# Side-chain recognition between a minibinder and a PAAR domain-containing protein

The target is a PAAR domain-containing protein from Burkholderiaceae.

Target sequence: MKRYVILSGDKTTVGGTVQATVTTLQLNSVHVAHEDDAVACPACHSTGKIQCSGGPRLPMNGPDGRRIALHDDLCICGCQPPPRLVASQTVMGTGK

Starting minibinder: SKYERLIALARKFNPWHAQFLRVYFKEHPGATLREAVEILEDVFDNPSEEEKRALREHAAKHD

Modelled complex:
Amino acid sequence: MKRYVILSGDKTTVGGTVQATVTTLQLNSVHVAHEDDAVACPACHSTGKIQCSGGPRLPMNGPDGRRIALHDDLCICGCQPPPRLVASQTVMGTGK
Amino acid sequence: SKYERLIALARKFNPWHAQFLRVYFKEHPGATLREAVEILEDVFDNPSEEEKRALREHAAKHD
Repeated sequence: MKRYVILSGDKTTVGGTVQATVTTLQLNSVHVAHEDDAVACPACHSTGKIQCSGGPRLPMNGPDGRRIALHDDLCICGCQPPPRLVASQTVMGTGK
Repeated sequence: SKYERLIALARKFNPWHAQFLRVYFKEHPGATLREAVEILEDVFDNPSEEEKRALREHAAKHD
């Protein structure tokens, strides 16, 4: 139901690490991730990128128009099937 | 400004709520105070009843 916001340093289902370094929104001094942000994926030894998938979404985007990344969004890397993002926090997310 | 006063009030309860409001108003310059408080309450799971009351009352008074 609630899909929580992804932060820099959050993991994928295969141990990848989200790298959100260029954002205007932070949660507790940690950058909020957006679509197309990089993901270091040691499972396939590649740098993936976030692809936002499904709803619901937050009623705002980043200043560059890229959607805010949420729990269960995709990591597009060398892995098949694409890994999913795993939110580390349960404070900020979609309402419904 | 009326935005900065709401942001300052939210900061007394939680700096994450204040930062959210600052970004939200920057991205939605036409948003009302009531609108922003409703979105904050929808997005965050952690506002206390005291915070919600304070923010709602401030928005109603100054919007």

Every structure and every effect on binding described here is a computational prediction, not a measurement.

## The end of helix 3 and the adjoining loop

The first mutant is V43→Q + D45→E. Binder V43 rests against target L58 and M92, and its backbone hydrogen-bonds to that of G93. Binder D45 forms a salt bridge with target K2, a hydrogen bond with Y4 and a backbone pairing with V91. Computed binding goes down relative to the start, which remains the working design. No reliable bound arrangement emerges. Both side chains grow longer and may fit less well, but their effects cannot be separated.

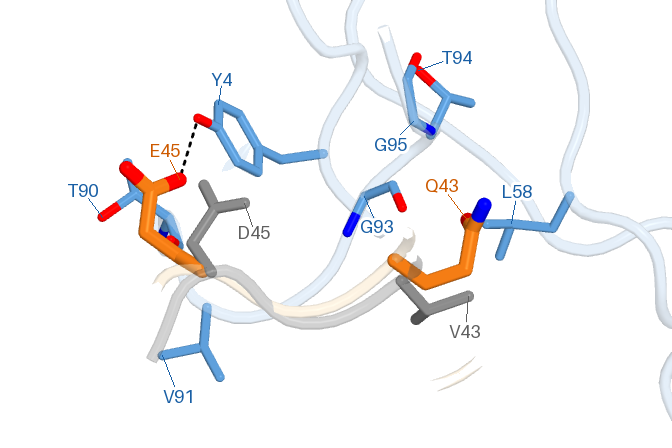
V43→Q + D45→E near target Y4, L58, V91 and G93, with old side chains in gray, new ones in orange and target residues in blue. In every panel, a dashed line is a polar contact in that particular model; some don't hold up in repeat predictions, and the text doesn't count them.

In Y24→R + F44→N, the binder exchanges a tyrosine that grazes target P59 and M60 and a phenylalanine that lies against V91 and M92. The pair is predicted to weaken binding greatly, and the binder's placement becomes uncertain. Losing a ring from a hydrophobic patch is a plausible cause, although the arginine may contribute.

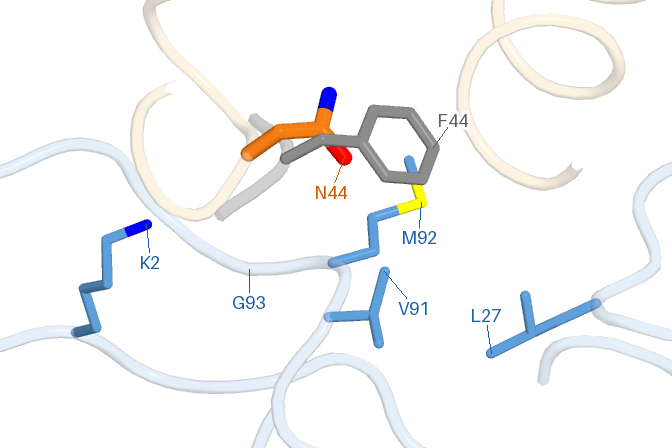
F44→N beside target K2, V91 and M92.

V43→W changes only the valine that meets target L58 and M92. This substitution is expected to reduce affinity. The modelled complex is too uncertain to supply contacts, but the result suggests that hydrophobicity is not enough here and that an indole is too bulky.

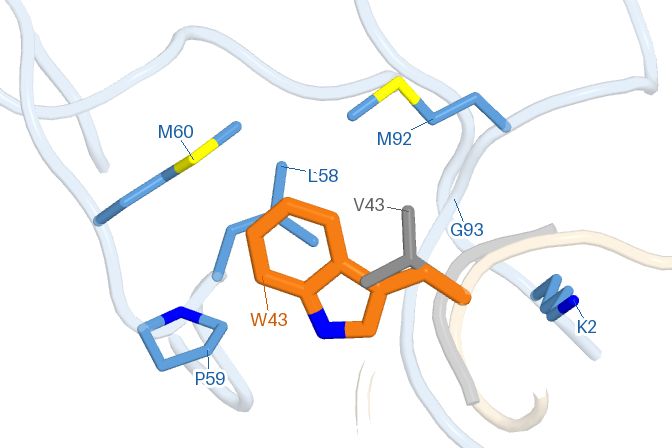
V43→W with target L58, P59, M92 and G93.

V43→Y + F44→V alters two neighbors that both touch target M92, in effect moving the aromatic ring back one position. Computed binding drops sharply, with no dependable structure for the complex. Crowding at binder position 43, an underfilled space at 44, or both could be responsible.

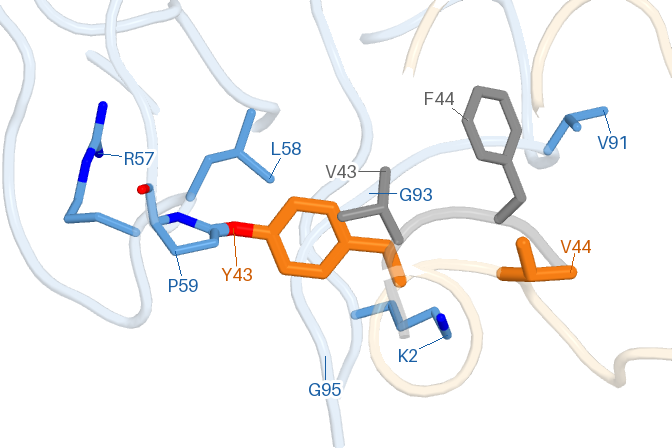
V43→Y + F44→V among target K2, L58, V91 and G93.

F20→M + F44→L replaces two binder rings, the first against target M60 and M92 and the second against V91 and M92. The prediction is weaker binding, again without a well-defined arrangement. Both replacements are hydrophobic, so at least one site may depend on the size or flat face of phenylalanine.

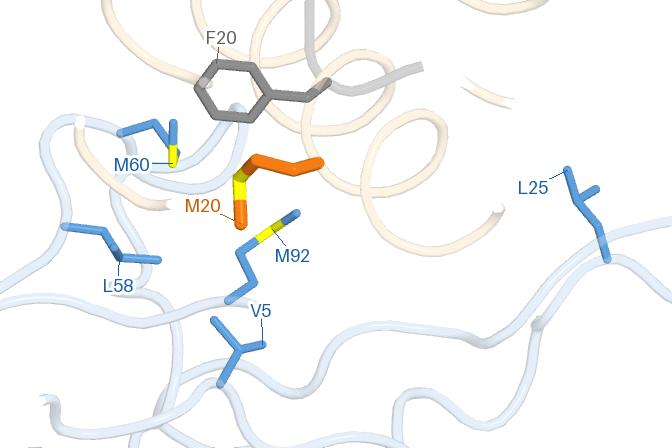
F20→M near target L25, M60 and M92.

## Contacts around target L58 to N61 and M92

E27→Q removes the charge from a helix 2 residue that lies against target M60 and N61. Computed binding rises markedly, and this mutant becomes the working design. Binder Q27 keeps the M60 contact and hydrogen-bonds to the backbone of target N61, while binder Y24 settles onto M60. A likely reason is that an amide can donate a hydrogen bond to a backbone carbonyl, which a charged carboxylate cannot.

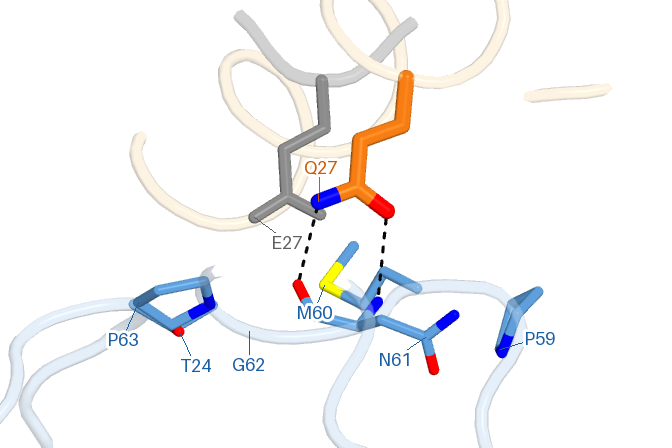
E27→Q beside target P59, M60 and N61.

F20→Y + I39→E adds a hydroxyl to the ring on target M60 and M92 and puts an acid in place of an isoleucine that skims P59. Expected affinity is essentially that of the working design, which is retained. Binder Y20 touches target L25, M60 and M92, and binder E39 leans on P59. The tyrosine appears to do the same job as phenylalanine.

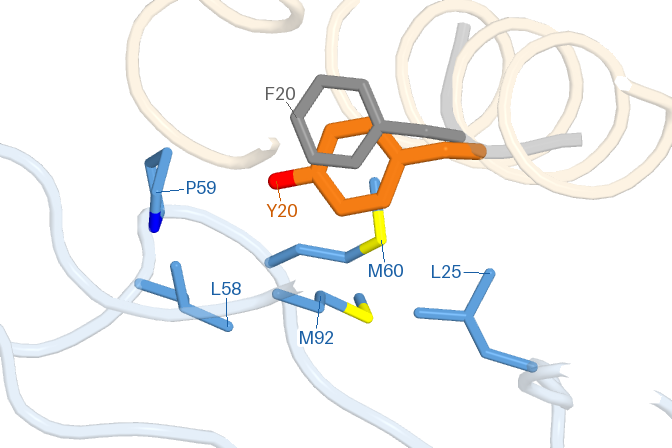
F20→Y with target L25, P59, M60 and M92.

The next mutant is V43→H + F44→I. The valine contacts target L58 and M92 and makes backbone hydrogen bonds to K2 and G93, while the phenylalanine covers V91 and M92. Together the substitutions are predicted to weaken binding. Binder H43 keeps the G93 bond and touches target L58, P59 and T94 but no longer M92, and binder I44 only brushes the target. Looser packing around M92 may explain the loss.

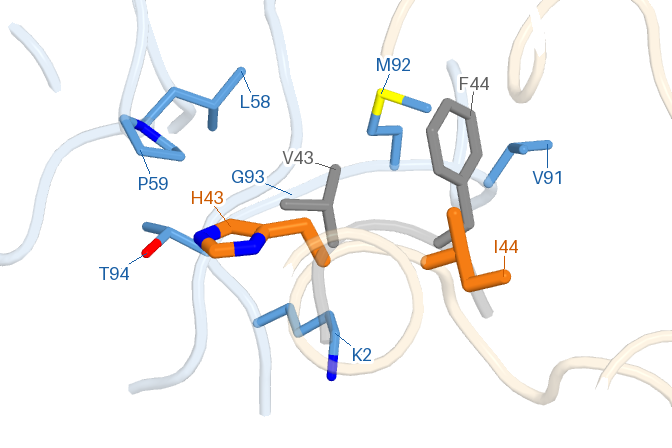
V43→H + F44→I among target L58, P59, V91, M92 and T94.

Q27→I + F44→M replaces the amide bonded to target N61 along with the ring on V91 and M92. A large reduction in affinity is expected, and the binder cannot be placed with confidence. Isoleucine has no side-chain hydrogen bond to offer and methionine may be a poor stand-in for the ring, so either could be at fault.

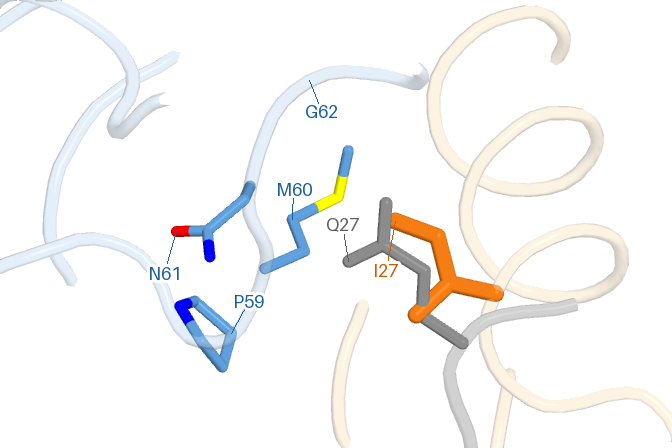
Q27→I near target M60, N61 and G62.

## Helix 2 and the target loop from T24 to N28

Y3→H + W16→D combines a helix 1 position that has no persistent target contact with a tryptophan lying on target L27 and N28. The mutant is predicted to strengthen binding, and both substitutions join Q27 in the working design. Binder D16 still touches L27 and now hydrogen-bonds to the N28 backbone. Binder Q19 moves its hydrogen bond from the backbone of target Q26 to that of T24, and binder F20 leaves M92. A small acceptor may suit this loop's backbone. Binder H3 makes no lasting contact, but neither substitution is tested alone.

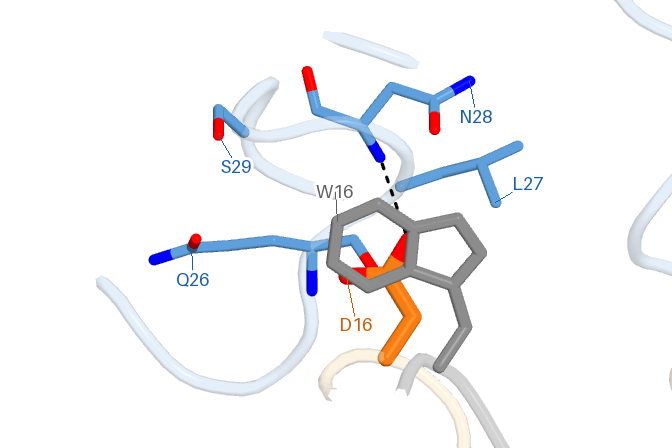
W16→D beside target Q26, L27, N28 and S29.

D16→T + Q27→V puts β-branched residues in place of the two that bond to the backbone at target N28 and N61. Computed binding goes down steeply. Both hydrogen bonds disappear: binder T16 keeps only the contact with target L27, and binder V27 hardly reaches N61, G62 and P63. These bonds probably matter, though their separate shares are unknown.

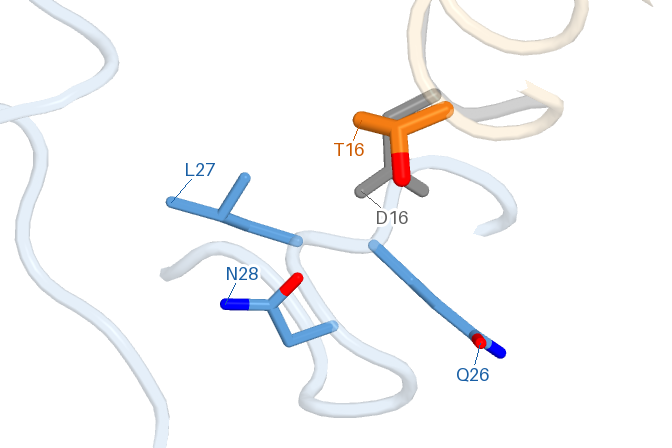
D16→T with target Q26, L27 and N28.

F20→L removes the aromatic ring that now sits on target L25 and M60. Predicted binding hardly moves, and the working design keeps F20. Leucine reaches the same two residues, which suggests that hydrophobic packing is sufficient here without a ring.

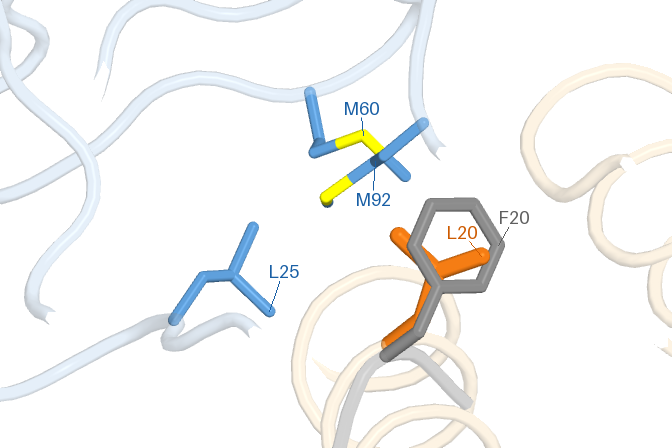
F20→L near target L25, M60 and M92.

## The surfaces facing target P59, M60 and G93

V23→E + V43→N makes two binder valines polar. The first touches target T24, L25 and M60, and the second touches M92 while pairing with the G93 backbone. Affinity is expected to stay about level, and the mutant is not carried forward. Binder E23 still lies on L25 and M60, presumably through its methylene groups. Binder N43 loses M92 but adds a hydrogen bond to the G93 backbone, which may compensate.

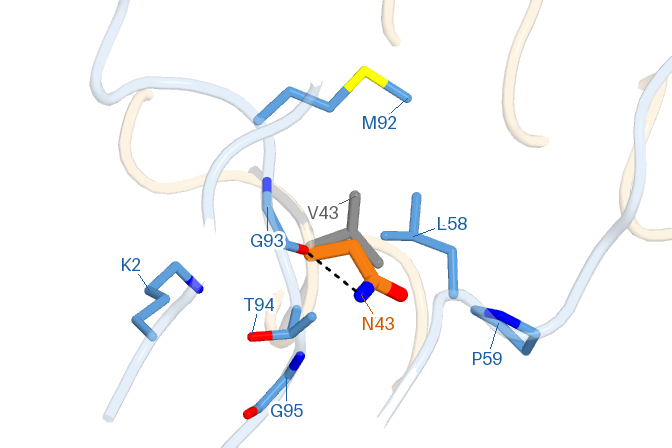
V43→N among target L58, M92, G93 and T94.

V23→E + V43→F replaces the same valines, this time with a ring next to target M92. Against the working design, computed binding falls. Binder F43 touches target V5, L58 and M92 and retains the G93 bond, so the contacts do not explain the decline. Only position 43 differs from the preceding mutant, which points to phenylalanine and perhaps to the cost of fitting in its bulk.

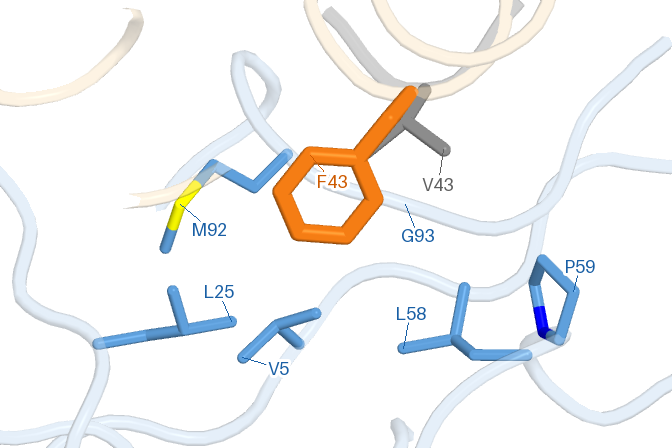
V43→F with target V5, L58, M92 and G93.

H28→M changes a binder loop histidine that hydrogen-bonds to the backbone of target P59. Little effect on binding is predicted, and the histidine stays. Methionine loses the bond and only grazes P59, while nearby contacts rearrange, including a return of binder F20 to target M92. The bond may be minor, or these shifts may offset its loss.

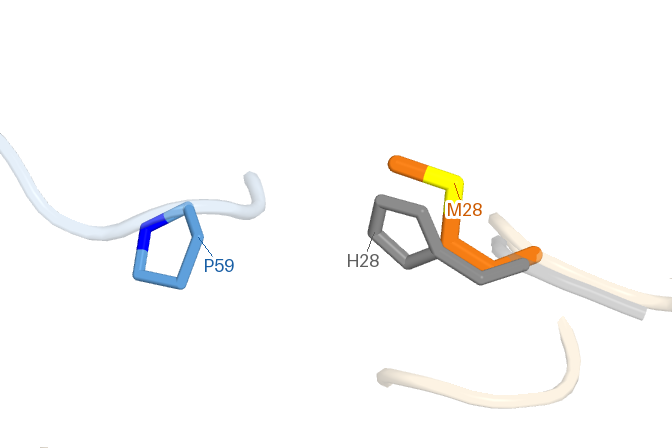
H28→M beside target P59.

V43→N, taken alone, replaces the valine on target M92 with a short amide. Computed binding is about unchanged, so the working design stands. Asparagine again preserves the backbone pairing with target G93 and adds another hydrogen bond there, apparently an even trade for the lost packing.

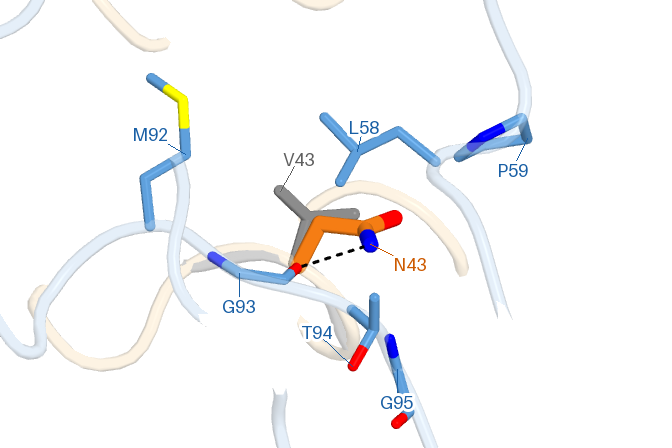
V43→N near target M92, G93 and G95.

D42→S + V43→S changes an aspartate whose backbone bonds to target K2 and the valine that meets M92 and G93. The pair is expected neither to enhance nor to reduce affinity appreciably, and is not adopted. Both backbone hydrogen bonds survive, although binder S43 lacks the M92 contact. This end of helix 3 seems to recognize the target largely through its main chain.

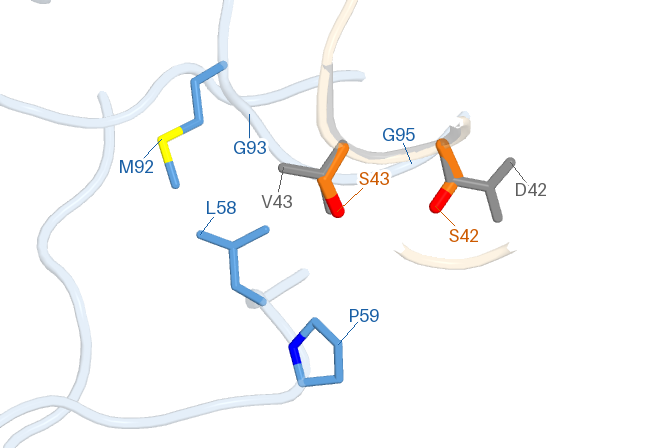
D42→S + V43→S with target L58, M92, G93 and G95.

## The interface as a whole

The best design in the series carries Y3→H + W16→D + E27→Q. It is predicted to bind far more strongly than the start, and its interface is modelled with confidence.

Final sequence: SKHERLIALARKFNPDHAQFLRVYFKQHPGATLREAVEILEDVFDNPSEEEKRALREHAAKHD

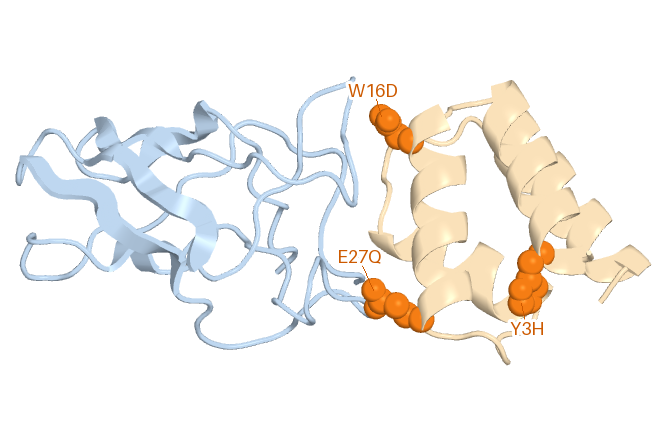
The final complex, with the target in pale blue, the binder in pale orange and the side chains that differ from the start as orange spheres.

The predictions favor a binder that hydrogen-bonds to the backbone of the target's loops while covering the hydrophobic side chains nearby. The clearest preference is for glutamine at binder position 27, facing target N61. Aspartate at 16, facing target N28, is also favored, though its gain comes jointly with histidine at 3. Between these polar contacts, position 20 suits a hydrophobic or aromatic residue against target L25 and M60, while 23 and 28 tolerate the alternatives tried.

Across the interface, the backbone of binder positions 42, 43 and 45 bonds to target K2, G93 and V91, respectively, and D45 adds a salt bridge to K2. The predictions favor a compact residue at 43, such as valine, asparagine or serine, and phenylalanine at 44 against target M92. Every mutant lacking F44 has lower computed binding, although each carries a second substitution. The changes to avoid, on the same predicted evidence, are long or bulky side chains at 43, loss of the ring at 44, and probably aliphatic residues at 27.